# Fitting a nanobody to Thermocrinis histidyl-tRNA synthetase

This site poses a problem of mixed chemistry. Its helices carry hydrophobic side chains with acidic residues close by, while a neighbouring strand alternates charged and nonpolar side chains along a backbone able to form hydrogen bonds. A binder has to cover the greasy surface without stranding polar groups away from water.

The target is annotated as histidyl-tRNA synthetase from Thermocrinis, and its sequence may represent a single domain: MNKSQLIDKVSKEFNLDRASAKQLVECILESMVEVLMSGKRIEMRGFGVLKLKKLKGTFVKNPRNGIEFFVGERYTVRFKPSKRLLERLNEKA

The starting nanobody was: ELQLVESGGGLVQAGGSLTVSCAASGRTVRYILMGWSRQAPGKERELVAGISSKGRTFYADSVKGRFTISRDNAKNTLYLQMNSLKPEDTAMYYCAALVFVPRSPTSGSLGLYWGQGTQVTVSG

This is the structural model for those sequences.
């Protein structure tokens, strides 16, 4: 499911026109981005945790020609699923 | 803990107007979205209106053009102005807030909070 499909589902489920549903979805996502950019992690009970992870600078090798180049310090976001989510994913059908 | 308390509900004749309000108190939180839902007897709760922390508003098709949501950040209060009321608008009206609750200087959790509701009854 992509963002456009989520917006359509929200529009249907909540009886909102699509423009309003889009604004709702984007408001939530942008607020999550703002929290992460402030250096704080987001805990979503029953689902998981989103947190920043700092990646150290490192050399990487171009697989086509073997030439190395430096990739500096950067950030990524990691998701850690909650114990409850992992239990649900592994429940026997 | 964040507490939401609705007020301003009552009996009004069809075609009339009413404003309901929701006072937020308790712990400090970062607001993402606040809004109103309603539940009529024997029906599922439905979203009525919402307002983001940046002032963007959202309305259910059934109330668009008749209802106006607003927020007074200084008073930490959410409002719903309801005009051209119909008997179908009769319901318990609930305030809701989606917030980021700080847990430490470097973390917090998303929380959804509800009030206990205020009754709006539209007669005629």
């Amino acid at each position: 499911m992509n963002k456009s499909q989520l917006i359509d589902k929200v529009s249907k489920e909540f009886n909102l026109d699509r423009a309003s549903a889009k604004q709702l979805v984007e408001c939530i996502l942008e607020s999550m981005v703002e929290v992460l950019m402030s250096g704080k992690r987001i805990e979503m009970r029953g689902f998981g945790v989103l947190k920043l992870k700092k990646l150290k600078g490192t050399f990487v090798k171009n697989p086509r020609n073997g030439i190395e180049f430096f990739v500096g310090e950067r950030y990524t976001v990691r998701f850690k699923p909650s114990k409850r989510l992992l239990e649900r994913l592994n429940e026997k059908a | 803990e964040l507490q939401l308390v609705e007020s301003g509900g009552g009996l009004v004749q069809a075609g009339g107007s009413l404003t309901v309000s929701c006072a937020a108190s308790g712990r400090t939180v970062r607001y993402i979205l606040m809004g109103w839902s309603r539940q009529a007897p024997g029906k599922e709760r439905e979203l009525v209106a919402g307002i983001s922390s940046k002032g963007r508003t959202f309305y259910a098709d059934s109330v668009k053009g008749r209802f106006t949501i607003s927020r007074d950040n200084a008073k930490n209060t959410l409002y719903l102005q309801m005009n051209s009321l119909k008997p179908e608008d009769t319901a318990m009206y609930y305030c809701a807030a989606l917030v980021f609750v700080p847990r430490s200087p470097t973390s917090g959790s998303l929380g959804l909070y509800w009030g206990q509701g205020t009754q709006v009854t539209v007669s005629g």

Every structure and outcome described here came from a computer model, and none from an experiment. Residues are numbered sequentially along each chain, not by an antibody scheme.

In the starting model, the binder's I32, L33, S52, F58 and L98 lay against the target helix running through S20 and S31. The binder's CDR3 loop followed the strand, where T106, G108 and L110 made backbone hydrogen bonds with target R41 and E43. Each round made one or more swaps in the current lead, the best design up to that point, and was judged against it.

## Round 1: I32V, S52V, F100Y, T106D

Together, I32V, S52V, F100Y and T106D in the binder were expected to lower affinity. In the starting design, I32 rested on target S31, S52 on target C27, and F100 on target V35, K40 and I42, while T106 paired with the backbone of target R41. The variant could not be placed reliably, so its contacts were unknown and no single swap could be blamed. The starting design remained the lead.

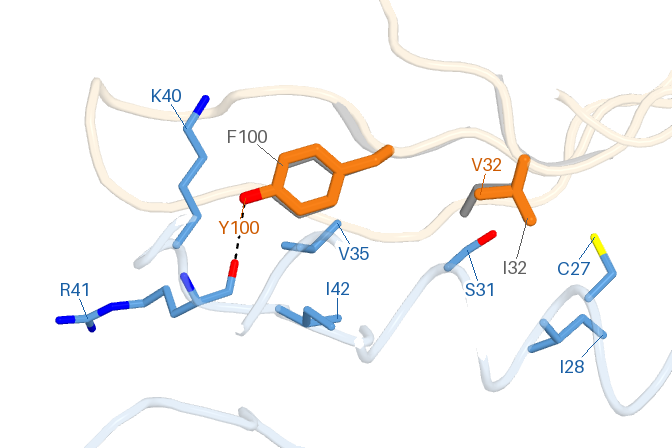
Binder swaps F100Y and I32V are shown near target S31, V35 and I42, with old side chains in gray, new ones in orange and target residues in blue. The close-ups each come from a single predicted structure, whose polar contacts are dashed; the text follows the consensus of the predictions, so the two can differ.

## Round 2: R30G, R56N, L98T

With R30G, R56N and L98T included, the binder was predicted to underperform the current lead. R30 had only grazed target E34 and V35, as had R56 with target Q23, whereas L98 sat against target I28. A smaller, more polar threonine may have covered that isoleucine poorly, but there was no dependable structure to check this against. The swaps were dropped.

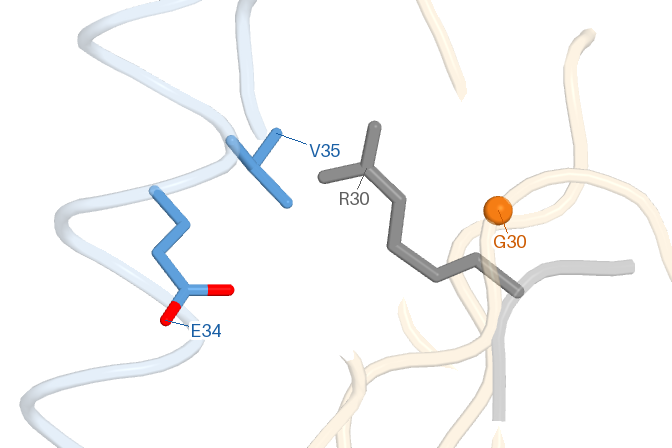
Binder swap R30G is shown beside target E34 and V35.

## Round 3: R30Y, I32H, F58I

In the presence of R30Y, I32H and F58I, modelled binding appeared diminished. All three positions faced the helix, with R30 near target E34, I32 on target S31 and F58 over target S20 and L24. The variant's placement was uncertain, leaving the cause unresolved, and the lead stood.

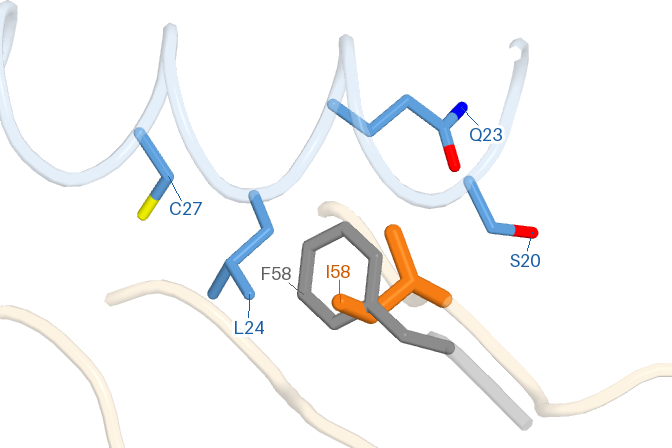
Binder swap F58I is shown with target S20, Q23, L24 and C27.

## Round 4: V101D, R103L, T106V, S109G

For V101D, R103L, T106V and S109G, the prediction was a probable large impairment. Within CDR3, V101 had lacked a steady partner, R103 and S109 had skimmed target E43, and T106 had bonded to target R41 through its backbone. No trustworthy arrangement emerged for the variant, which was set aside. A more negative, more flexible loop may have been a poor match for the strand around target E43.

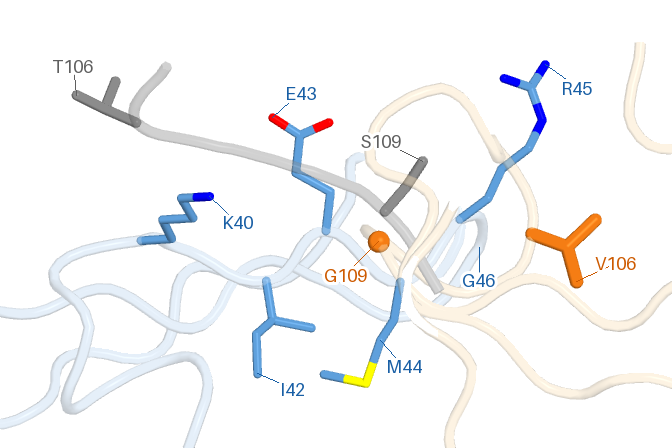
Binder swaps T106V and S109G are overlaid on the earlier design's pose, near target K40, I42, E43 and M44.

## Round 5: F100Y

F100Y alone in the binder was expected to raise affinity. Phenylalanine had lain against target V35, K40 and I42. Tyrosine gave up the K40 contact but kept the hydrophobic ones and added a hydrogen bond to the backbone of target R41.

A ring tipped with a hydroxyl plausibly suited this border between nonpolar side chains and polar backbone. The same swap had been part of the losing set in round 1, which shows how a group can conceal a useful member. F100Y was carried forward.

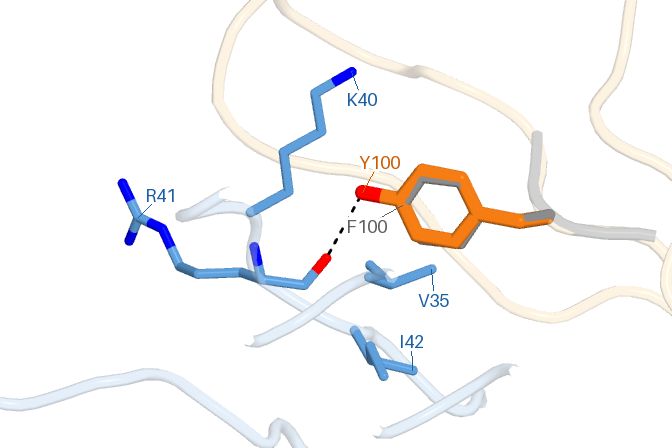
Binder swap F100Y is shown among target V35, K40, R41 and I42.

## Round 6: S109K

With S109K included, the binder was predicted to outbind the current lead. Both serine and lysine leaned on target E43, so the contacts did not explain the gain. A positive charge near the glutamate may have helped, although no salt bridge appeared. The lead now carried F100Y and S109K.

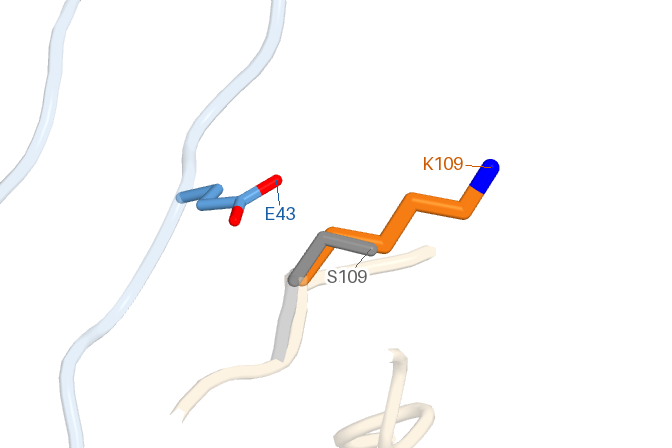
Binder swap S109K is shown next to target E43.

## Round 7: S107Y

In the presence of S107Y, computed binding appeared greatly diminished. Serine had touched target R41 and hydrogen-bonded to target E43. Tyrosine did both and also pressed against E43, while the backbone of binder Y59 gained a bond to target S20.

However, binder R103 lost its salt bridge to target E43, and binder F58 left target Q23. The bulky ring may have crowded the loop and shifted the binder, at a cost the new contacts could not repay. Serine was retained.

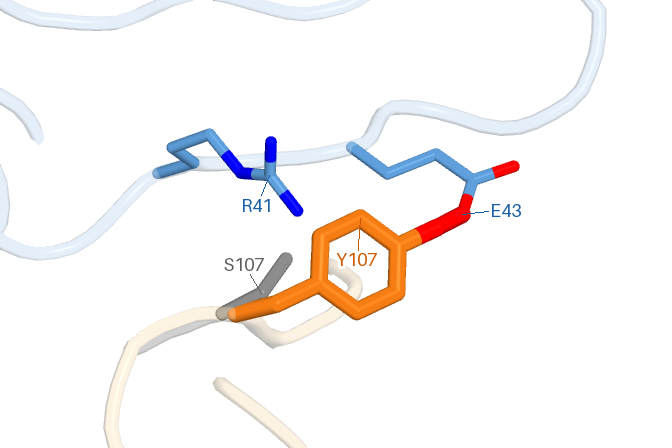
Binder swap S107Y is shown with target R41 and E43.

## Round 8: F58L, R103T, K109S, L112D

The forecast for F58L, R103T, K109S and L112D was a probable severe impairment. F58 had covered target S20, Q23 and L24, both R103 and K109 had engaged target E43, and L112 had made no consistent contact. The set removed two positive charges and added a negative one, possibly disfavouring an approach to that glutamate. With no credible complex to inspect, this stayed a guess, and the lead was unchanged.

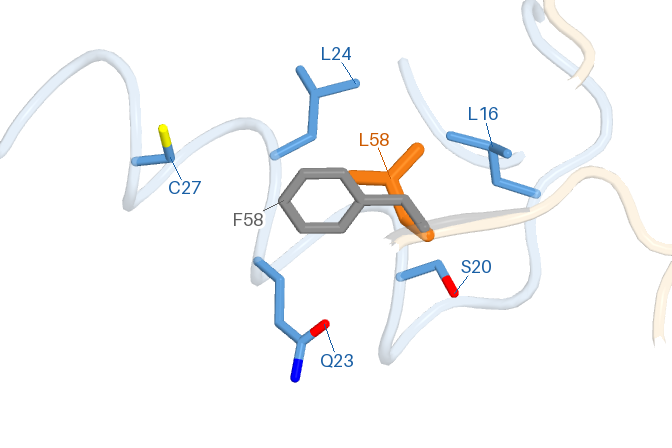
Binder swap F58L is overlaid on the earlier design's pose, near target S20, Q23 and L24.

## Round 9: R30K, L33G, L98M, L110F

R30K, L33G, L98M and L110F in the binder were expected to lower affinity sharply. In the current lead, R30 formed a salt bridge with target E34. The leucines supplied hydrophobic contact: L33 with target L24, L98 with target I28, and L110 with target I42 and M44. Removing one side chain while reshaping the others may have spoiled the fit, though the variant's binding geometry was unresolved. None was kept.

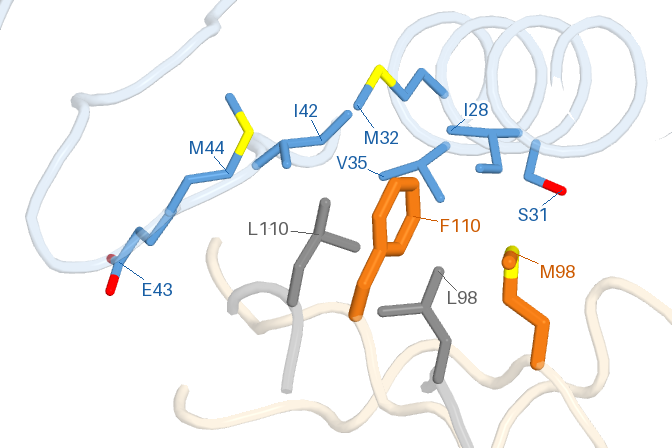
Binder swaps L110F and L98M are shown near target I28, M32, I42 and M44.

## Round 10: L98Y, R103Y, T106S, K109L

Carrying L98Y, R103Y, T106S and K109L, the binder was predicted to fall far behind the current lead. These swaps put a larger ring where L98 had met target I28, removed both positive charges beside target E43, and altered a residue paired with the backbone of target R41. Crowding and lost attraction were both plausible, but the model found no convincing position for the variant. It was discarded.

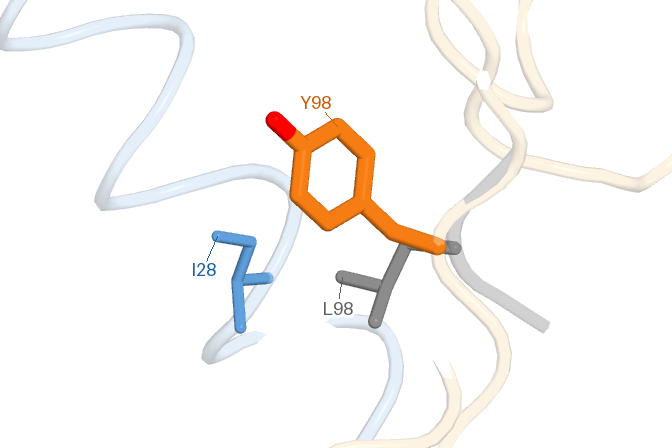
Binder swap L98Y is overlaid on the earlier design's pose, beside target I28.

## Round 11: S52D, V101E, K109S, G111E

In the presence of S52D, V101E, K109S and G111E, modelled binding appeared enhanced. D52 kept serine's contact with target C27 and added a hydrogen bond to target Q23. The restored S109 still touched target E43, and neither new glutamate had a steady partner, just like the residues they replaced.

Elsewhere, binder L110 reached target M32, binder F58 traded target Q23 for L16, and binder R103 lost its bridge to target E43. The new bond and hydrophobic contacts may have contributed, but no swap was isolated. All four joined F100Y in the lead, so the lysine gained in round 6 proved dispensable in this combination.

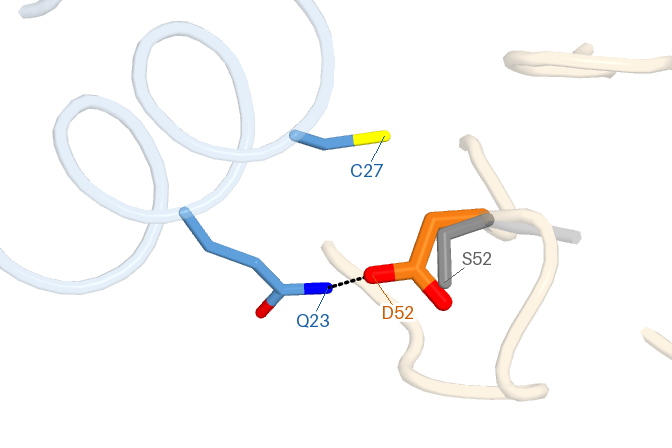
Binder swap S52D is shown with target Q23 and C27.

## Round 12: L33M, T57S, G108K

For L33M, T57S and G108K, the computed verdict was probable impairment. M33 extended beyond target L24 to C27 and I28, while position 57 still only brushed target Q23. K108 preserved glycine's backbone bonds and added contact with target V35 and K40.

Meanwhile, binder Y100 exchanged its bond to target R41 for bonds to target S31 and M32. Binder S109 lost contact with target E43, and binder L110 with target M32. Lysine may have intruded on the tyrosine's space, though its share of the loss was unknown. The lead stayed as it was.

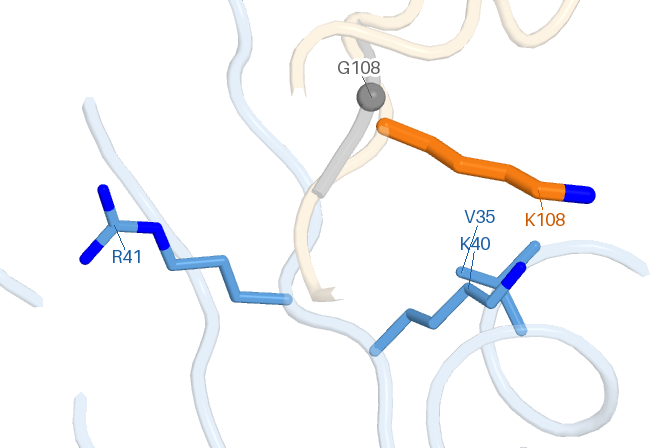
Binder swap G108K is shown near target V35, K40 and R41.

## Round 13: L33I, F58L, R103T

L33I, F58L and R103T in the binder were expected to raise affinity. I33 touched target C27 as well as L24. L58 sat on target Q23 and L24, whereas phenylalanine had covered L16, S20 and L24. T103 hydrogen-bonded to target E43, which arginine had scarcely reached in the current lead.

Binder R56 also gained a salt bridge to target E30, the backbone of binder T57 bonded to target Q23, and binder S109 switched from resting on target E43 to bonding with its backbone. Smaller side chains may have let the surfaces settle together. F58L and R103T had both appeared in round 8, casting suspicion on L112D there, although the backgrounds differed. All three swaps were carried forward.

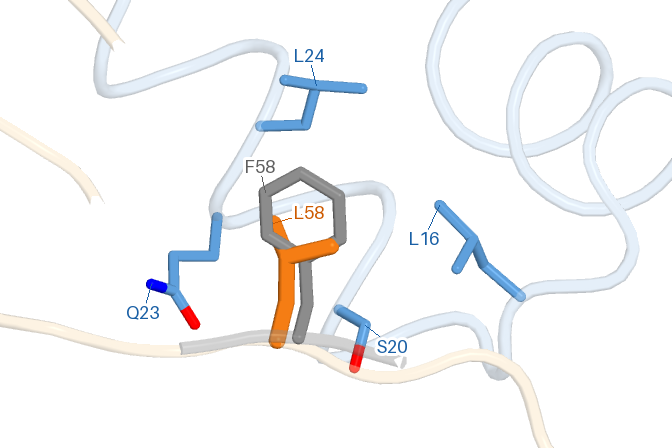
Binder swap F58L is shown with target L16, S20, Q23 and L24.

## Round 14: S104V

With S104V included, the binder was predicted to track the current lead closely. Serine and valine each made only glancing contact with target R41, so the added hydrophobic surface probably had little to bury itself against. The swap was not adopted.

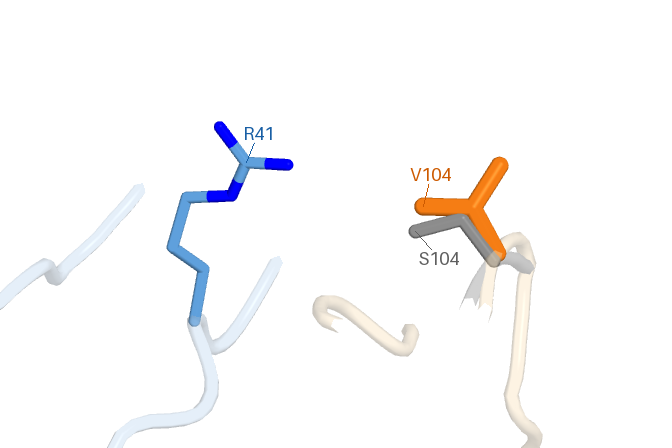
Binder swap S104V is shown beside target R41.

## Round 15: G108D

In the presence of G108D, predicted binding appeared essentially unaffected. Aspartate kept the backbone bonds to target R41 and E43 and formed a salt bridge with target K40. However, binder R56 lost its bridge to target E30, and binder S109 its bond to target E43, so gains and losses may have cancelled.

Binder Y100 again moved from target R41 to S31 and M32, suggesting that this shift alone did not explain round 12. Glycine stayed in the lead.

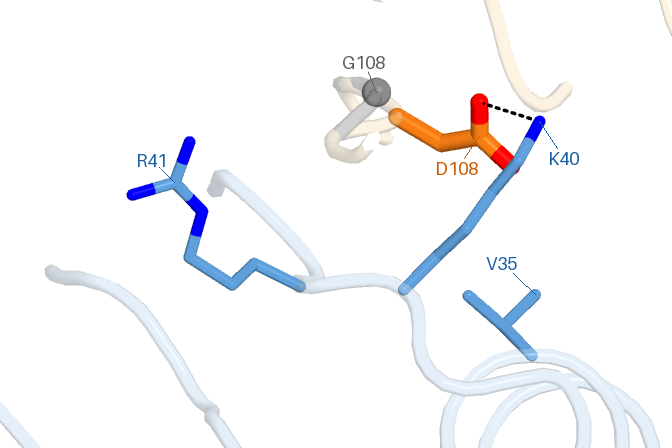
Binder swap G108D is shown near target V35, K40 and R41.

## Round 16: L58Y, P105Q, T106Y, E111I

L58Y, P105Q, T106Y and E111I were modelled as a probable impairment. Y58 kept target L24 but traded Q23 for S20. Position 105 remained at the fringe of target K40, and Y106 preserved the backbone bond to target R41. Binder I33 gained contact with target I28, and binder S109 rearranged its hold on target E43.

By this stage the lead's E111 had formed a salt bridge with target R45, which isoleucine could not make. That loss was one plausible cause, and the set was rejected.

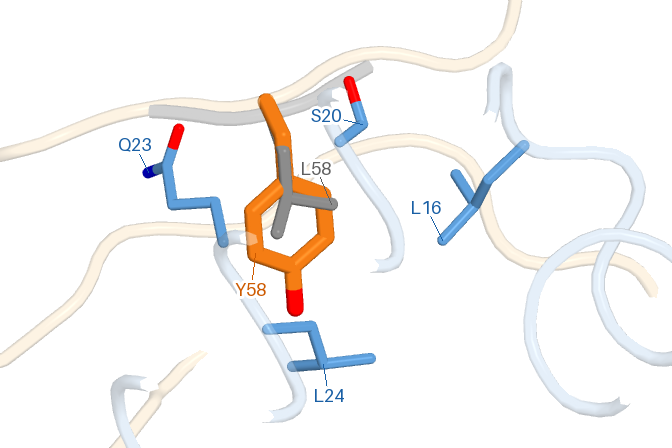
Binder swap L58Y is shown with target L16, S20, Q23 and L24.

## Round 17: R30F, I32L, P105E

R30F, I32L and P105E in the binder were expected to lower affinity. F30 found nothing to replace arginine's salt bridge with target E34. L32 held target S31 but lost I28, which binder I33 picked up, and E105 stayed as marginal to target K40 as proline had been. The missing charge pair or the altered branching at position 32 could have been responsible. The lead was retained.

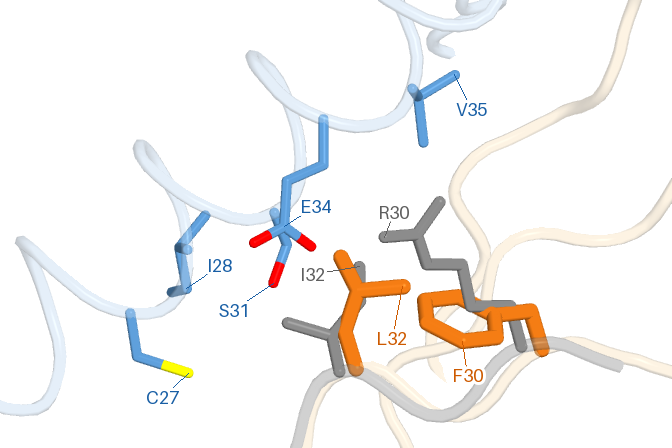
Binder swaps I32L and R30F are shown near target I28, S31 and E34.

## Round 18: I32R

With I32R included, the binder was predicted to underperform the current lead by a wide margin. Isoleucine had nestled against target I28 and S31, and the arginine variant could not be positioned with confidence. A long, charged side chain probably suited this compact, partly hydrophobic spot poorly, consistent with the losses in every earlier set that replaced I32. Isoleucine stayed.

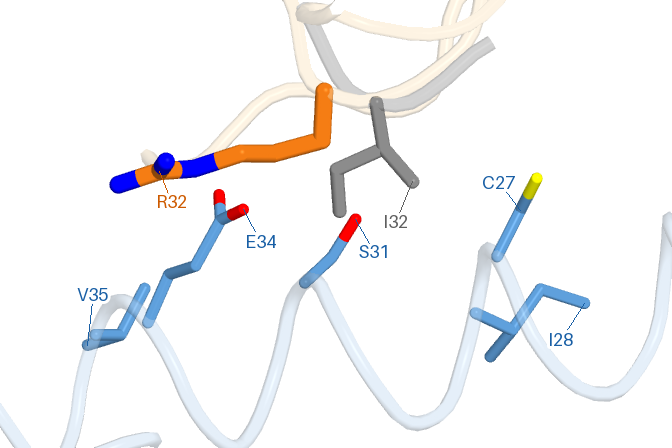
Binder swap I32R is shown with target C27, I28, S31 and E34.

## The final design and what this target wants

The best design overall was the lead from round 13: ELQLVESGGGLVQAGGSLTVSCAASGRTVRYIIMGWSRQAPGKERELVAGIDSKGRTLYADSVKGRFTISRDNAKNTLYLQMNSLKPEDTAMYYCAALVYEPTSPTSGSLELYWGQGTQVTVSG

It differed from the start by L33I, S52D, F58L, F100Y, V101E, R103T and G111E. It was predicted to be a far better binder than the starting nanobody, and its interface was modelled with confidence.

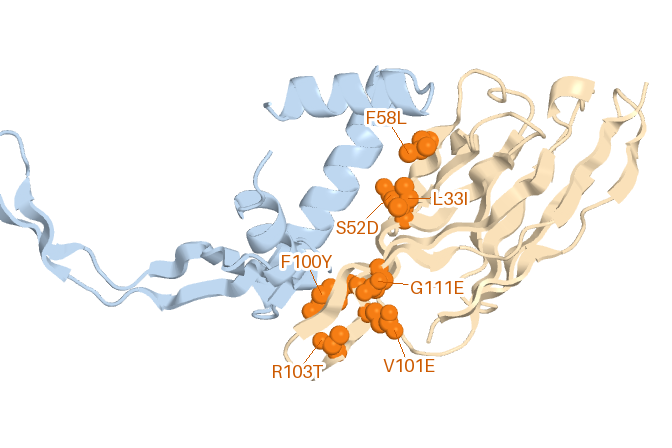
The final complex is shown with the target in pale blue, the binder in pale orange and side chains that differ from the start as orange spheres.

Against the helical patch of target L24, C27 and I28, the predictions favoured aliphatic side chains at binder positions 32, 33, 58 and 98, with D52 alongside. They also favoured a design with positive charges at the rim, where binder R30, K54 and R56 met target E30 and E34. Framework contacts from binder L47 to target F14 and L16, and from binder K64 to target D17, were present but never tested.

Along the strand, the predictions favoured backbone pairing through binder positions 106, 108 and 110, with L110 covering target M32, I42 and M44. Tyrosine at binder position 100 was the clearest individual gain in the final design, combining hydrophobic contact with a hydrogen bond. Small hydroxyl-bearing residues at binder positions 103, 107 and 109 surrounded target E43, although lysine had also served at 109, and binder E111 paired with target R45.

The predictions argued most directly against arginine at binder position 32 and a bulky ring at 107. Grouped swaps suggested, less firmly, avoiding disruption of the leucines at 98 and 110 or of the outer salt bridges. An added contact was not enough to make a design better in these models, so each is best weighed against what its neighbours lose.